Q: The target is a histidine kinase/HSP90-like ATPase domain-containing protein from Flavobacteriales.

Target sequence: MNETINTVAQKVQALFKETHDGLVTNENRKILVSHNGTFSQELVGSLSNGVEKLLVSKGDKRIVIKRMFSILLEGLQNIRLHGQHDQNGEQLAFLVIAADDDSYKVHMANMVENSEVDKIQSYLDDLNSQEEDVLKEKYLTVLSNEFMSSKGGAGLGLITTRMKSGPLGCHFSELNEHQSLFVLEVTLPRIKR

Starting minibinder: QDDDDIYFASAKSAKSGSALAIVAGEGKNPNSMFVVPDTPENRAKAEALKNEKDPEKVFKAFF

In silico complex, binder last:
């Protein structure tokens, strides 16, 4: 096996398929939306609006719809603003949204530097350990501190997502010596009208 | 539910209350899929876009 080199794009695509397949192993869970590639500003808008309309049609309460809309805008904007690029300049990422009767599962992935993996993991562990009033204080602190933008780039979005959905899952998969794929795993409980 | 394969550009109608799966991409590893309500309007859009491979254009057409 001499020259079979999996490109970063091929590795991200394989991880996308693993995520998709893992979410539908339960016959009661169905994919609502999935996308592997890059996320233009127009695509983020279209996806967020489309998912909002889908949730309305499924009879979810307004608070669930508003939370989903916020989770998507924050997560997809984080991909655009902070996702690393491959050697061809592509900001490779993916989104998978699946639903069952009890919850929506939203998995969002973007590339990160290997040097940032421990920092992101520790940040999420900290957010998951905190109660709502502490999370509100963190949000205000990060908002007022311009230097926090360099610490993780996605800090405000992750705090708001944590507050709206509960504890956040994640995992990392190495893509090459310098980059990994960060997958954020959000579970949003449903409340039907 | 008569849920369609994610590798197809459109889904066949399920029984009442069904959805269409819209797929965009090439090859056996399509890049994008989403569902919409199964309505005559959405079926017509899916037929008009059956050869469109750009996910952004497909999403925009439905959303």
């Amino acid at each position: 096996m001499n020259e079979t080199i999996n490109t970063v794009a091929q590795k991200v695509q394989a991880l996308f398929k693993e995520t998709h397949d893992g979410l539908v192993t339960n016959e009661n869970r169905k994919i609502l939306v999935s996308h592997n590639g890059t996320f233009s500003q127009e695509l983020v808008g279209s996806l967020s609006n489309g998912v909002e309309k889908l949730l309305v049609s499924k009879g979810d309460k307004r608070i669930v719809i508003k939370r989903m809309f916020s989770i998507l805008l924050e997560g997809l904007q984080n991909i655009r603003l902070h996702g690393q690029h491959d050697q061809n300049g592509e900001q490779l990422a993916f989104l998978v949204i699946a639903a069952d009767d009890d919850s929506y599962k939203v998995h969002m992935a973007n590339m990160v530097e290997n040097s940032e993996v421990d920092k992101i993991q520790s940040y999420l562990d900290d957010l998951n350990s905190q109660e709502e009033d502490v999370l509100k204080e963190k949000y205000l602190t990060v908002l007022s501190n311009e230097f926090m933008s360099s610490k993780g780039g996605a800090g405000l979005g992750l705090i708001t997502t944590r507050m709206k959905s509960g504890p956040l899952g994640c995992h990392f998969s190495e893509l090459n010596e310098h980059q990994s794929l960060f997958v954020l795993e959000v579970t949003l409980p449903r409340i039907k009208r | 539910q008569d849920d369609d394969d994610i590798y197809f550009a459109s889904a066949k109608s399920a029984k009442s209350g069904s959805a269409l799966a819209i797929v965009a991409g090439e090859g056996k590893n399509p890049n994008s899929m989403f569902v919409v309500p199964d309505t005559p309007e959405n079926r017509a859009k899916a037929e008009a876009l059956k050869n469109e491979k750009d996910p952004e254009k497909v999403f925009k057409a439905f959303f």

A: The structures here are computed, so every effect on binding is a prediction rather than a measurement.

Q: How does the first design fare, with binder substitutions N29S, V35I and F59Y?

A: It is disfavored by the calculation. The changes fall in a loop, the third strand and the second helix. Neither version has a reliable placement on the target, so contacts cannot explain the loss. The starting sequence remains the baseline.

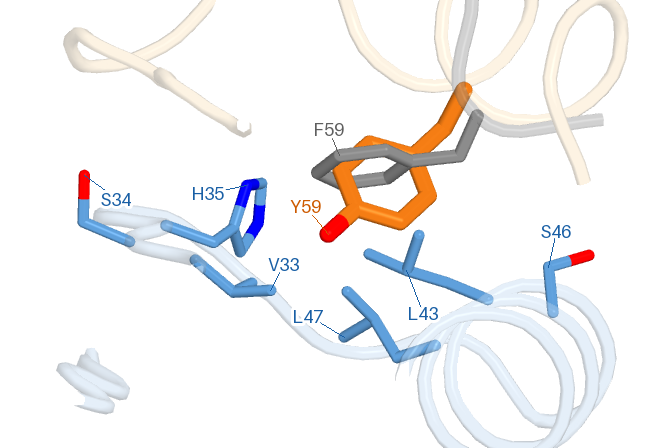
F59Y near target Val33, Leu43 and Leu47, with old side chains gray, new ones orange and target residues blue. Dashes in these pictures mark polar contacts in a single prediction; some don't hold up in repeat predictions, and the text doesn't count them.

Q: What about S32A, F59E and F63Y?

A: This design underperforms in silico and is dropped. It puts a charge in the second helix and a hydroxyl on the terminal ring, but its placement is too uncertain to say why it suffers.

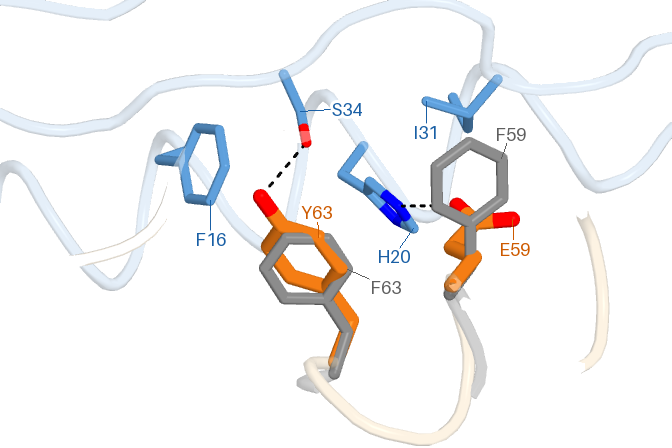
F59E and F63Y, with target Phe16, His20 and Ile31.

Q: And A19M, F59V and K60P?

A: Together they are predicted to strengthen binding, and become the baseline. A credible complex emerges, with binder Val59 against target Leu43 and Leu47, a natural hydrophobic match. Binder Met19 only grazes target Leu54, as Pro60 does Ser46. The smaller residue at 59 may let the helix settle, though no substitution is tested alone.

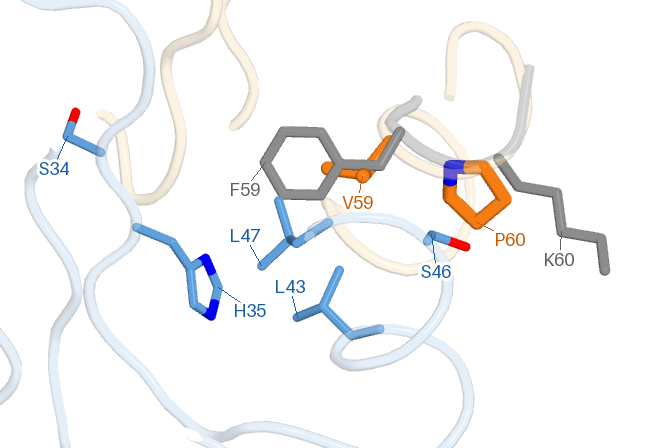
F59V and K60P, with target Leu43, Ser46 and Leu47.

Q: What follows from N31D, E56R and F63M?

A: The calculation strongly disfavors them, and the placement becomes unreliable. In the baseline, binder Asn31 pairs its backbone with target Asn36, Glu56 hydrogen-bonds to target Ser40 and rests on Leu43, and Phe63 covers target Val33, Ser46, Leu47 and Gly50. Reversing the charge at 56 or losing the ring could each be costly.

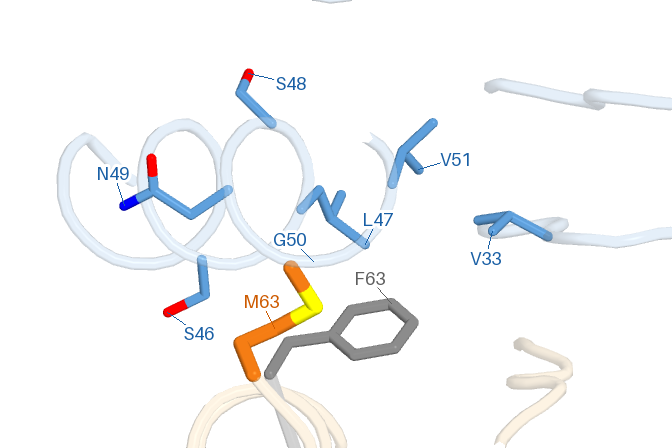
F63M, with target Val33, Ser46, Leu47 and Gly50.

Q: What does P30N do alone?

A: It outperforms in silico and is carried forward. Binder Pro30, in the loop before the third strand, merely brushes target Phe16, whereas Asn30 forms a backbone hydrogen bond with target Asn36. Binder Lys28 also gains one, from its backbone to target Gln13. Proline lacks an amide hydrogen and restricts the chain, so removing it plausibly helps the loop fit.

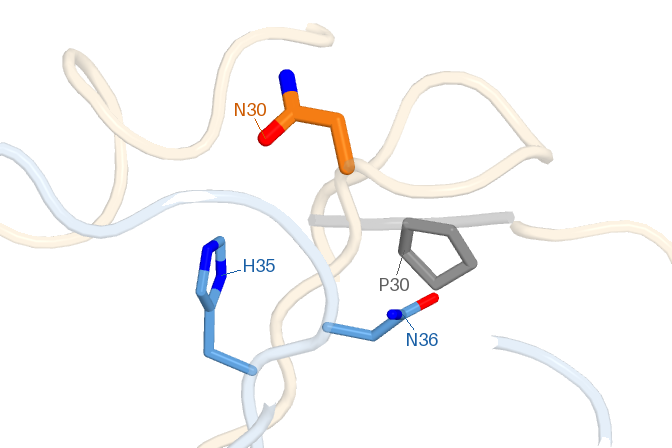
P30N, with target His35 and Asn36.

Q: How about K28E, M33F and V59A?

A: They are predicted to weaken binding, so the baseline stands. Binder Glu28 adds a hydrogen bond to target Gln10, and Phe33 keeps methionine's contacts with target Ile31 and Ser34. But binder Ala59 hardly reaches target Leu43 and Leu47, and Phe63 slips off Val33 and Leu47. Thinner hydrophobic contact is a likely cause.

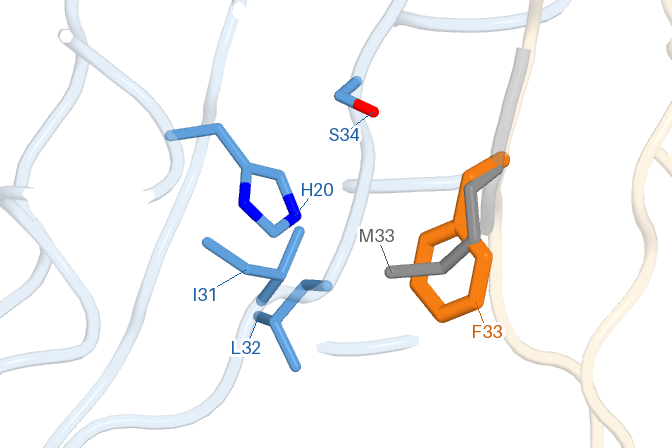
M33F, with target His20, Ile31 and Ser34.

Q: What happens with N30D, F34Y and P60L?

A: The design underperforms badly in silico and is discarded, with no dependable complex. Binder Phe34 normally lies against target Val33, where a hydroxyl may be unwelcome. Aspartate also brings charge to the binder loop pairing with target Asn36, while leucine replaces a proline that only skims target Glu42 and Ser46. These effects cannot be separated.

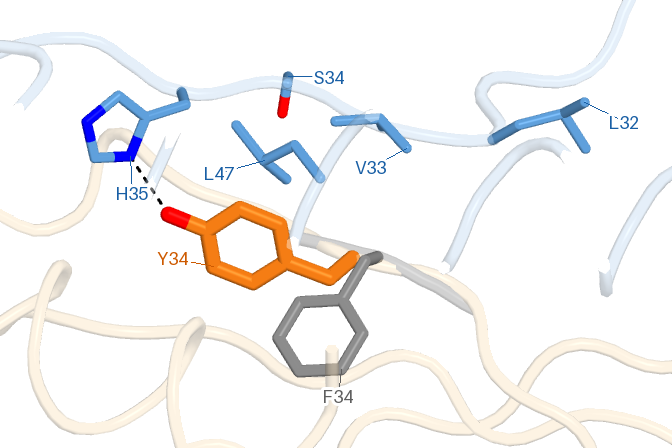
F34Y, with target Val33, His35 and Leu47.

Q: And D3E?

A: The calculation is essentially indifferent, and the baseline keeps Asp3. Neither acid makes lasting contact with the target from this loop.

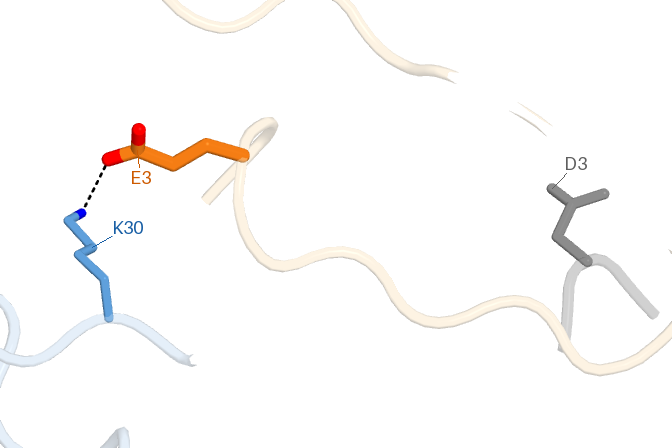
D3E, with target Lys30.

Q: What about P60K with F63M?

A: The pair is disfavored by the calculation and left behind. Binder Lys60 gains a salt bridge to target Glu42, but Met63 retains only target Gly50, giving up Val33, Ser46, Leu47 and a backbone hydrogen bond to Lys53. Binder Pro55 also leaves target His35. A flexible methionine seems a poor replacement for the broad ring.

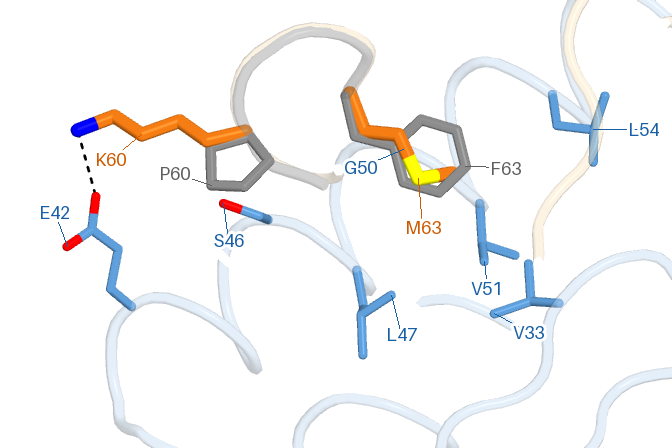
P60K and F63M, with target Val33, Glu42, Leu47 and Gly50.

Q: How do S32W, M33Q and P55G fare?

A: They are predicted to weaken binding sharply, leaving no trustworthy placement, and are not kept. Binder Ser32 hydrogen-bonds to target His35, and Pro55 leans on the same residue. Bulky tryptophan and flexible glycine may disrupt both contacts, while glutamine puts a polar group beside target Ile31.

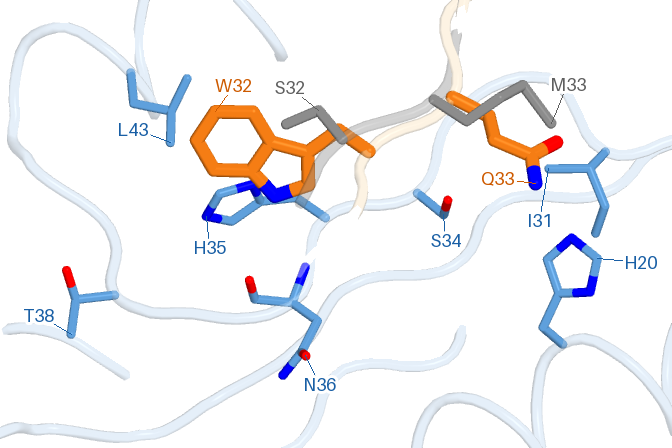
S32W and M33Q, with target Ile31, Ser34 and His35.

Q: And N31Q, M33I and F34W?

A: This set is heavily disfavored and dropped, its placement again uncertain. All three lie in the binder strand that runs along target Val33 to Asn36. Branching at 33 or a larger ring at 34 might obstruct that pairing.

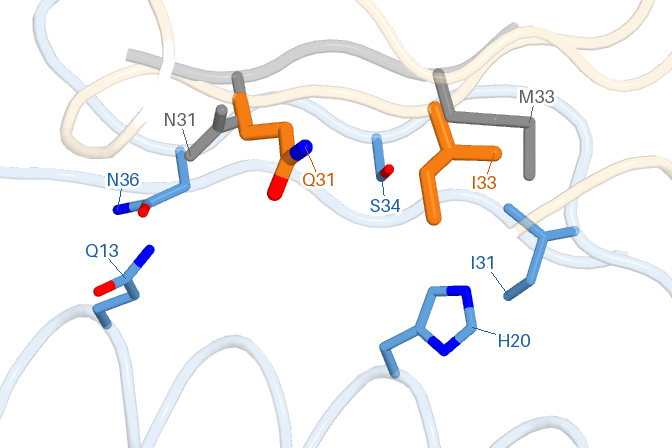
N31Q and M33I, with target Gln13, Ile31, Ser34 and Asn36.

Q: What of G27Q, M33N and F63Y?

A: In silico they fall far below the baseline, which stays, and they yield no convincing complex. Binder Gly27, lightly touching target Gln13, may give its loop useful freedom. The other changes add polar groups near target Ile31 and the Val33/Leu47 patch. Any could be responsible.

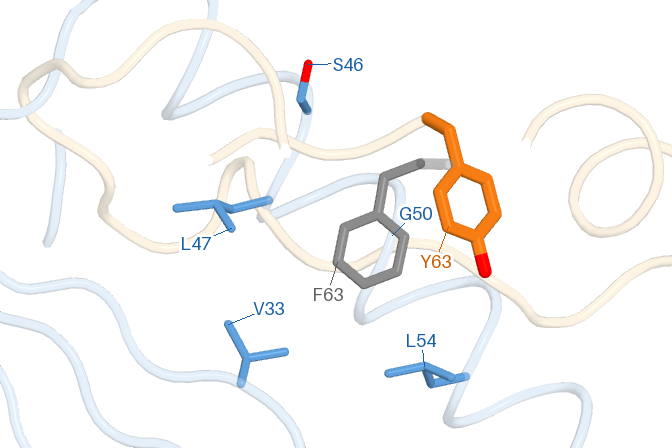
F63Y, with target Val33, Leu47 and Gly50.

Q: What comes of K28P, N31Q and P60K?

A: The calculation favors them, making this the baseline. Binder Pro28 trades a backbone hydrogen bond for close contact with target Gln13, Gln31 preserves the backbone bonds to target His35 and Asn36, and Lys60 settles against target Glu42. Binder Asn29 gains target Leu92, although Pro55 loses His35 and Phe63 loses Leu47. Proline may steady the loop. N31Q and P60K both appear in earlier unsuccessful designs, so their companions evidently matter.

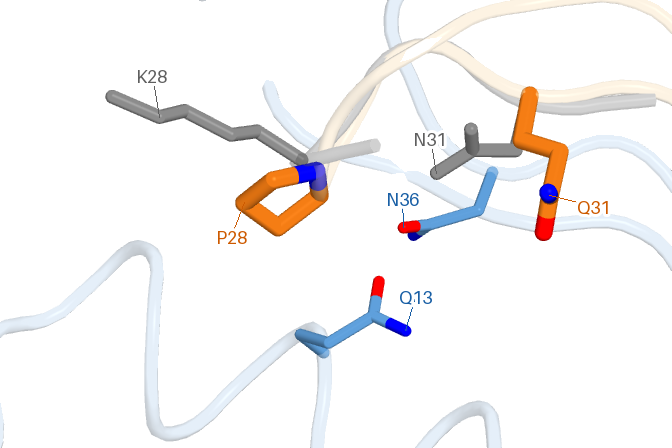
K28P and N31Q, with target Gln13 and Asn36.

Q: And A9P with M33G?

A: This design outperforms in silico, and both are carried forward. Binder position 9 has no persistent target contact either way. Binder Gly33 gives up target Ile31 but adds backbone hydrogen bonding to Ser34. Binder Asn29 shifts from target Ala9 to Gly37, Pro28 takes up Ala9, and Gln31 loses its bond to target His35. Removing the side chain may let the strands fit more closely, though the proline could also contribute.

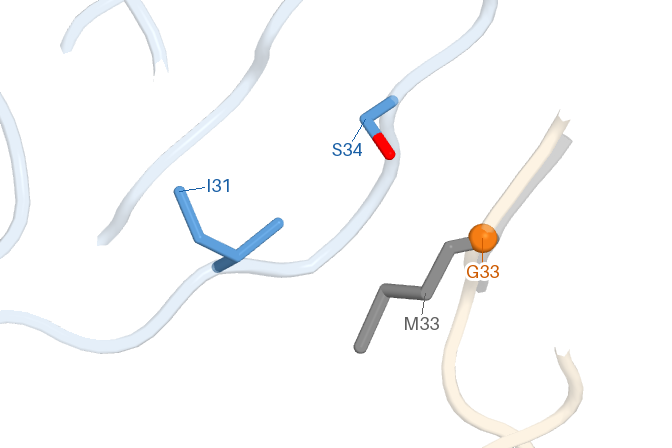
M33G, with target Ile31 and Ser34.

Q: What does N29Q do?

A: It is predicted to weaken binding greatly, so asparagine stays. Binder Asn29 hydrogen-bonds to the backbones of target Gly37, Gln91 and Ala93, touches Leu92, and bonds to Asn36 through its own backbone. Gln29 loses all this and lies against target Ala9, while binder Gln31 loses target Gln13 and Phe16. One extra methylene apparently puts the amide out of register.

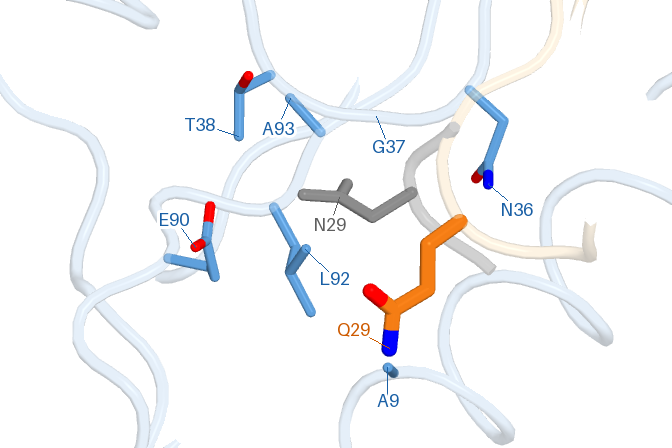
N29Q, with target Ala9, Gly37, Leu92 and Ala93.

Q: And S16D with F63M?

A: The pair underperforms in silico and is not adopted. Binder position 16 stays clear of the target, while Met63 again keeps only target Gly50, and binder Asn29 loses target Gly37. Losing the ring is the likelier cause, since every design with F63M is disfavored, although it never appears alone.

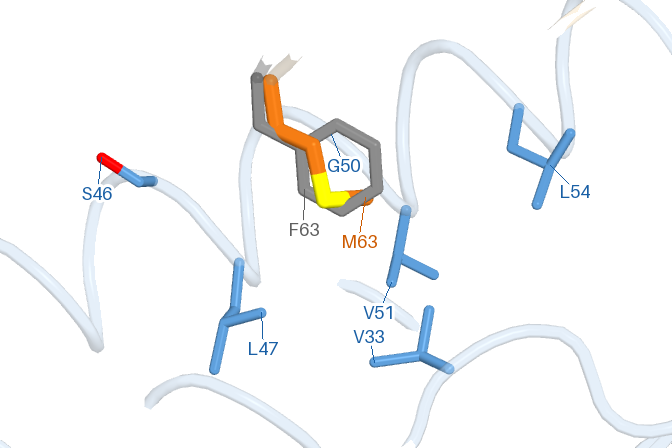
F63M, with target Val33, Ser46, Leu47 and Gly50.

Q: Which design is best overall?

A: The one completed by A9P and M33G, which also carries A19M, K28P, P30N, N31Q and F59V, with lysine restored at 60. The calculation favors it far above the start and models its interface confidently.

Final sequence: QDDDDIYFPSAKSAKSGSMLAIVAGEGPNNQSGFVVPDTPENRAKAEALKNEKDPEKVVKAFF

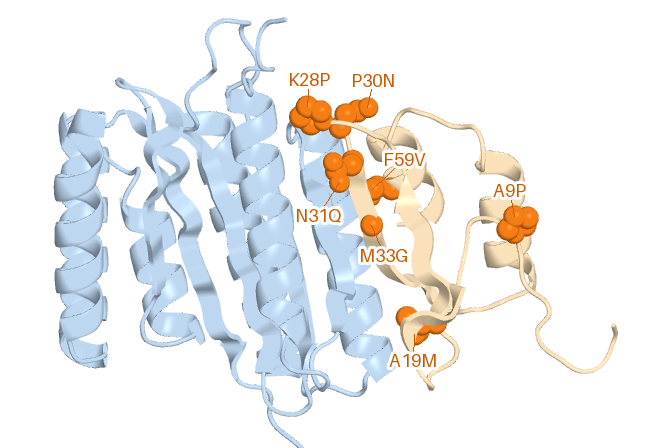
The final complex, with the target pale blue, the binder pale orange and side chains that differ from the start as orange spheres.

Q: What does this target want from a binder?

A: The predictions favor backbone pairing along target Leu32 to Asn36, supplied by binder Asn30, Gln31, Gly33 and Val35. Ahead of that, they favor a short amide at binder 29 to reach the target's loop backbones, with Pro28 against target Ala9 and Gln13. Binder Ser32 and Glu56 provide hydrogen bonds to target His35 and Ser40.

The hydrophobic patch of target Val33, Leu43 and Leu47 is best served in these models by phenylalanines at binder 34 and 63 and a compact valine at 59, with Lys60 beside target Glu42.

The clearest things to avoid are glutamine at binder 29 and proline at 30. On weaker evidence from combined substitutions, the predictions also discourage replacing Phe63, shrinking Val59 to alanine, and adding bulk at 32 to 34.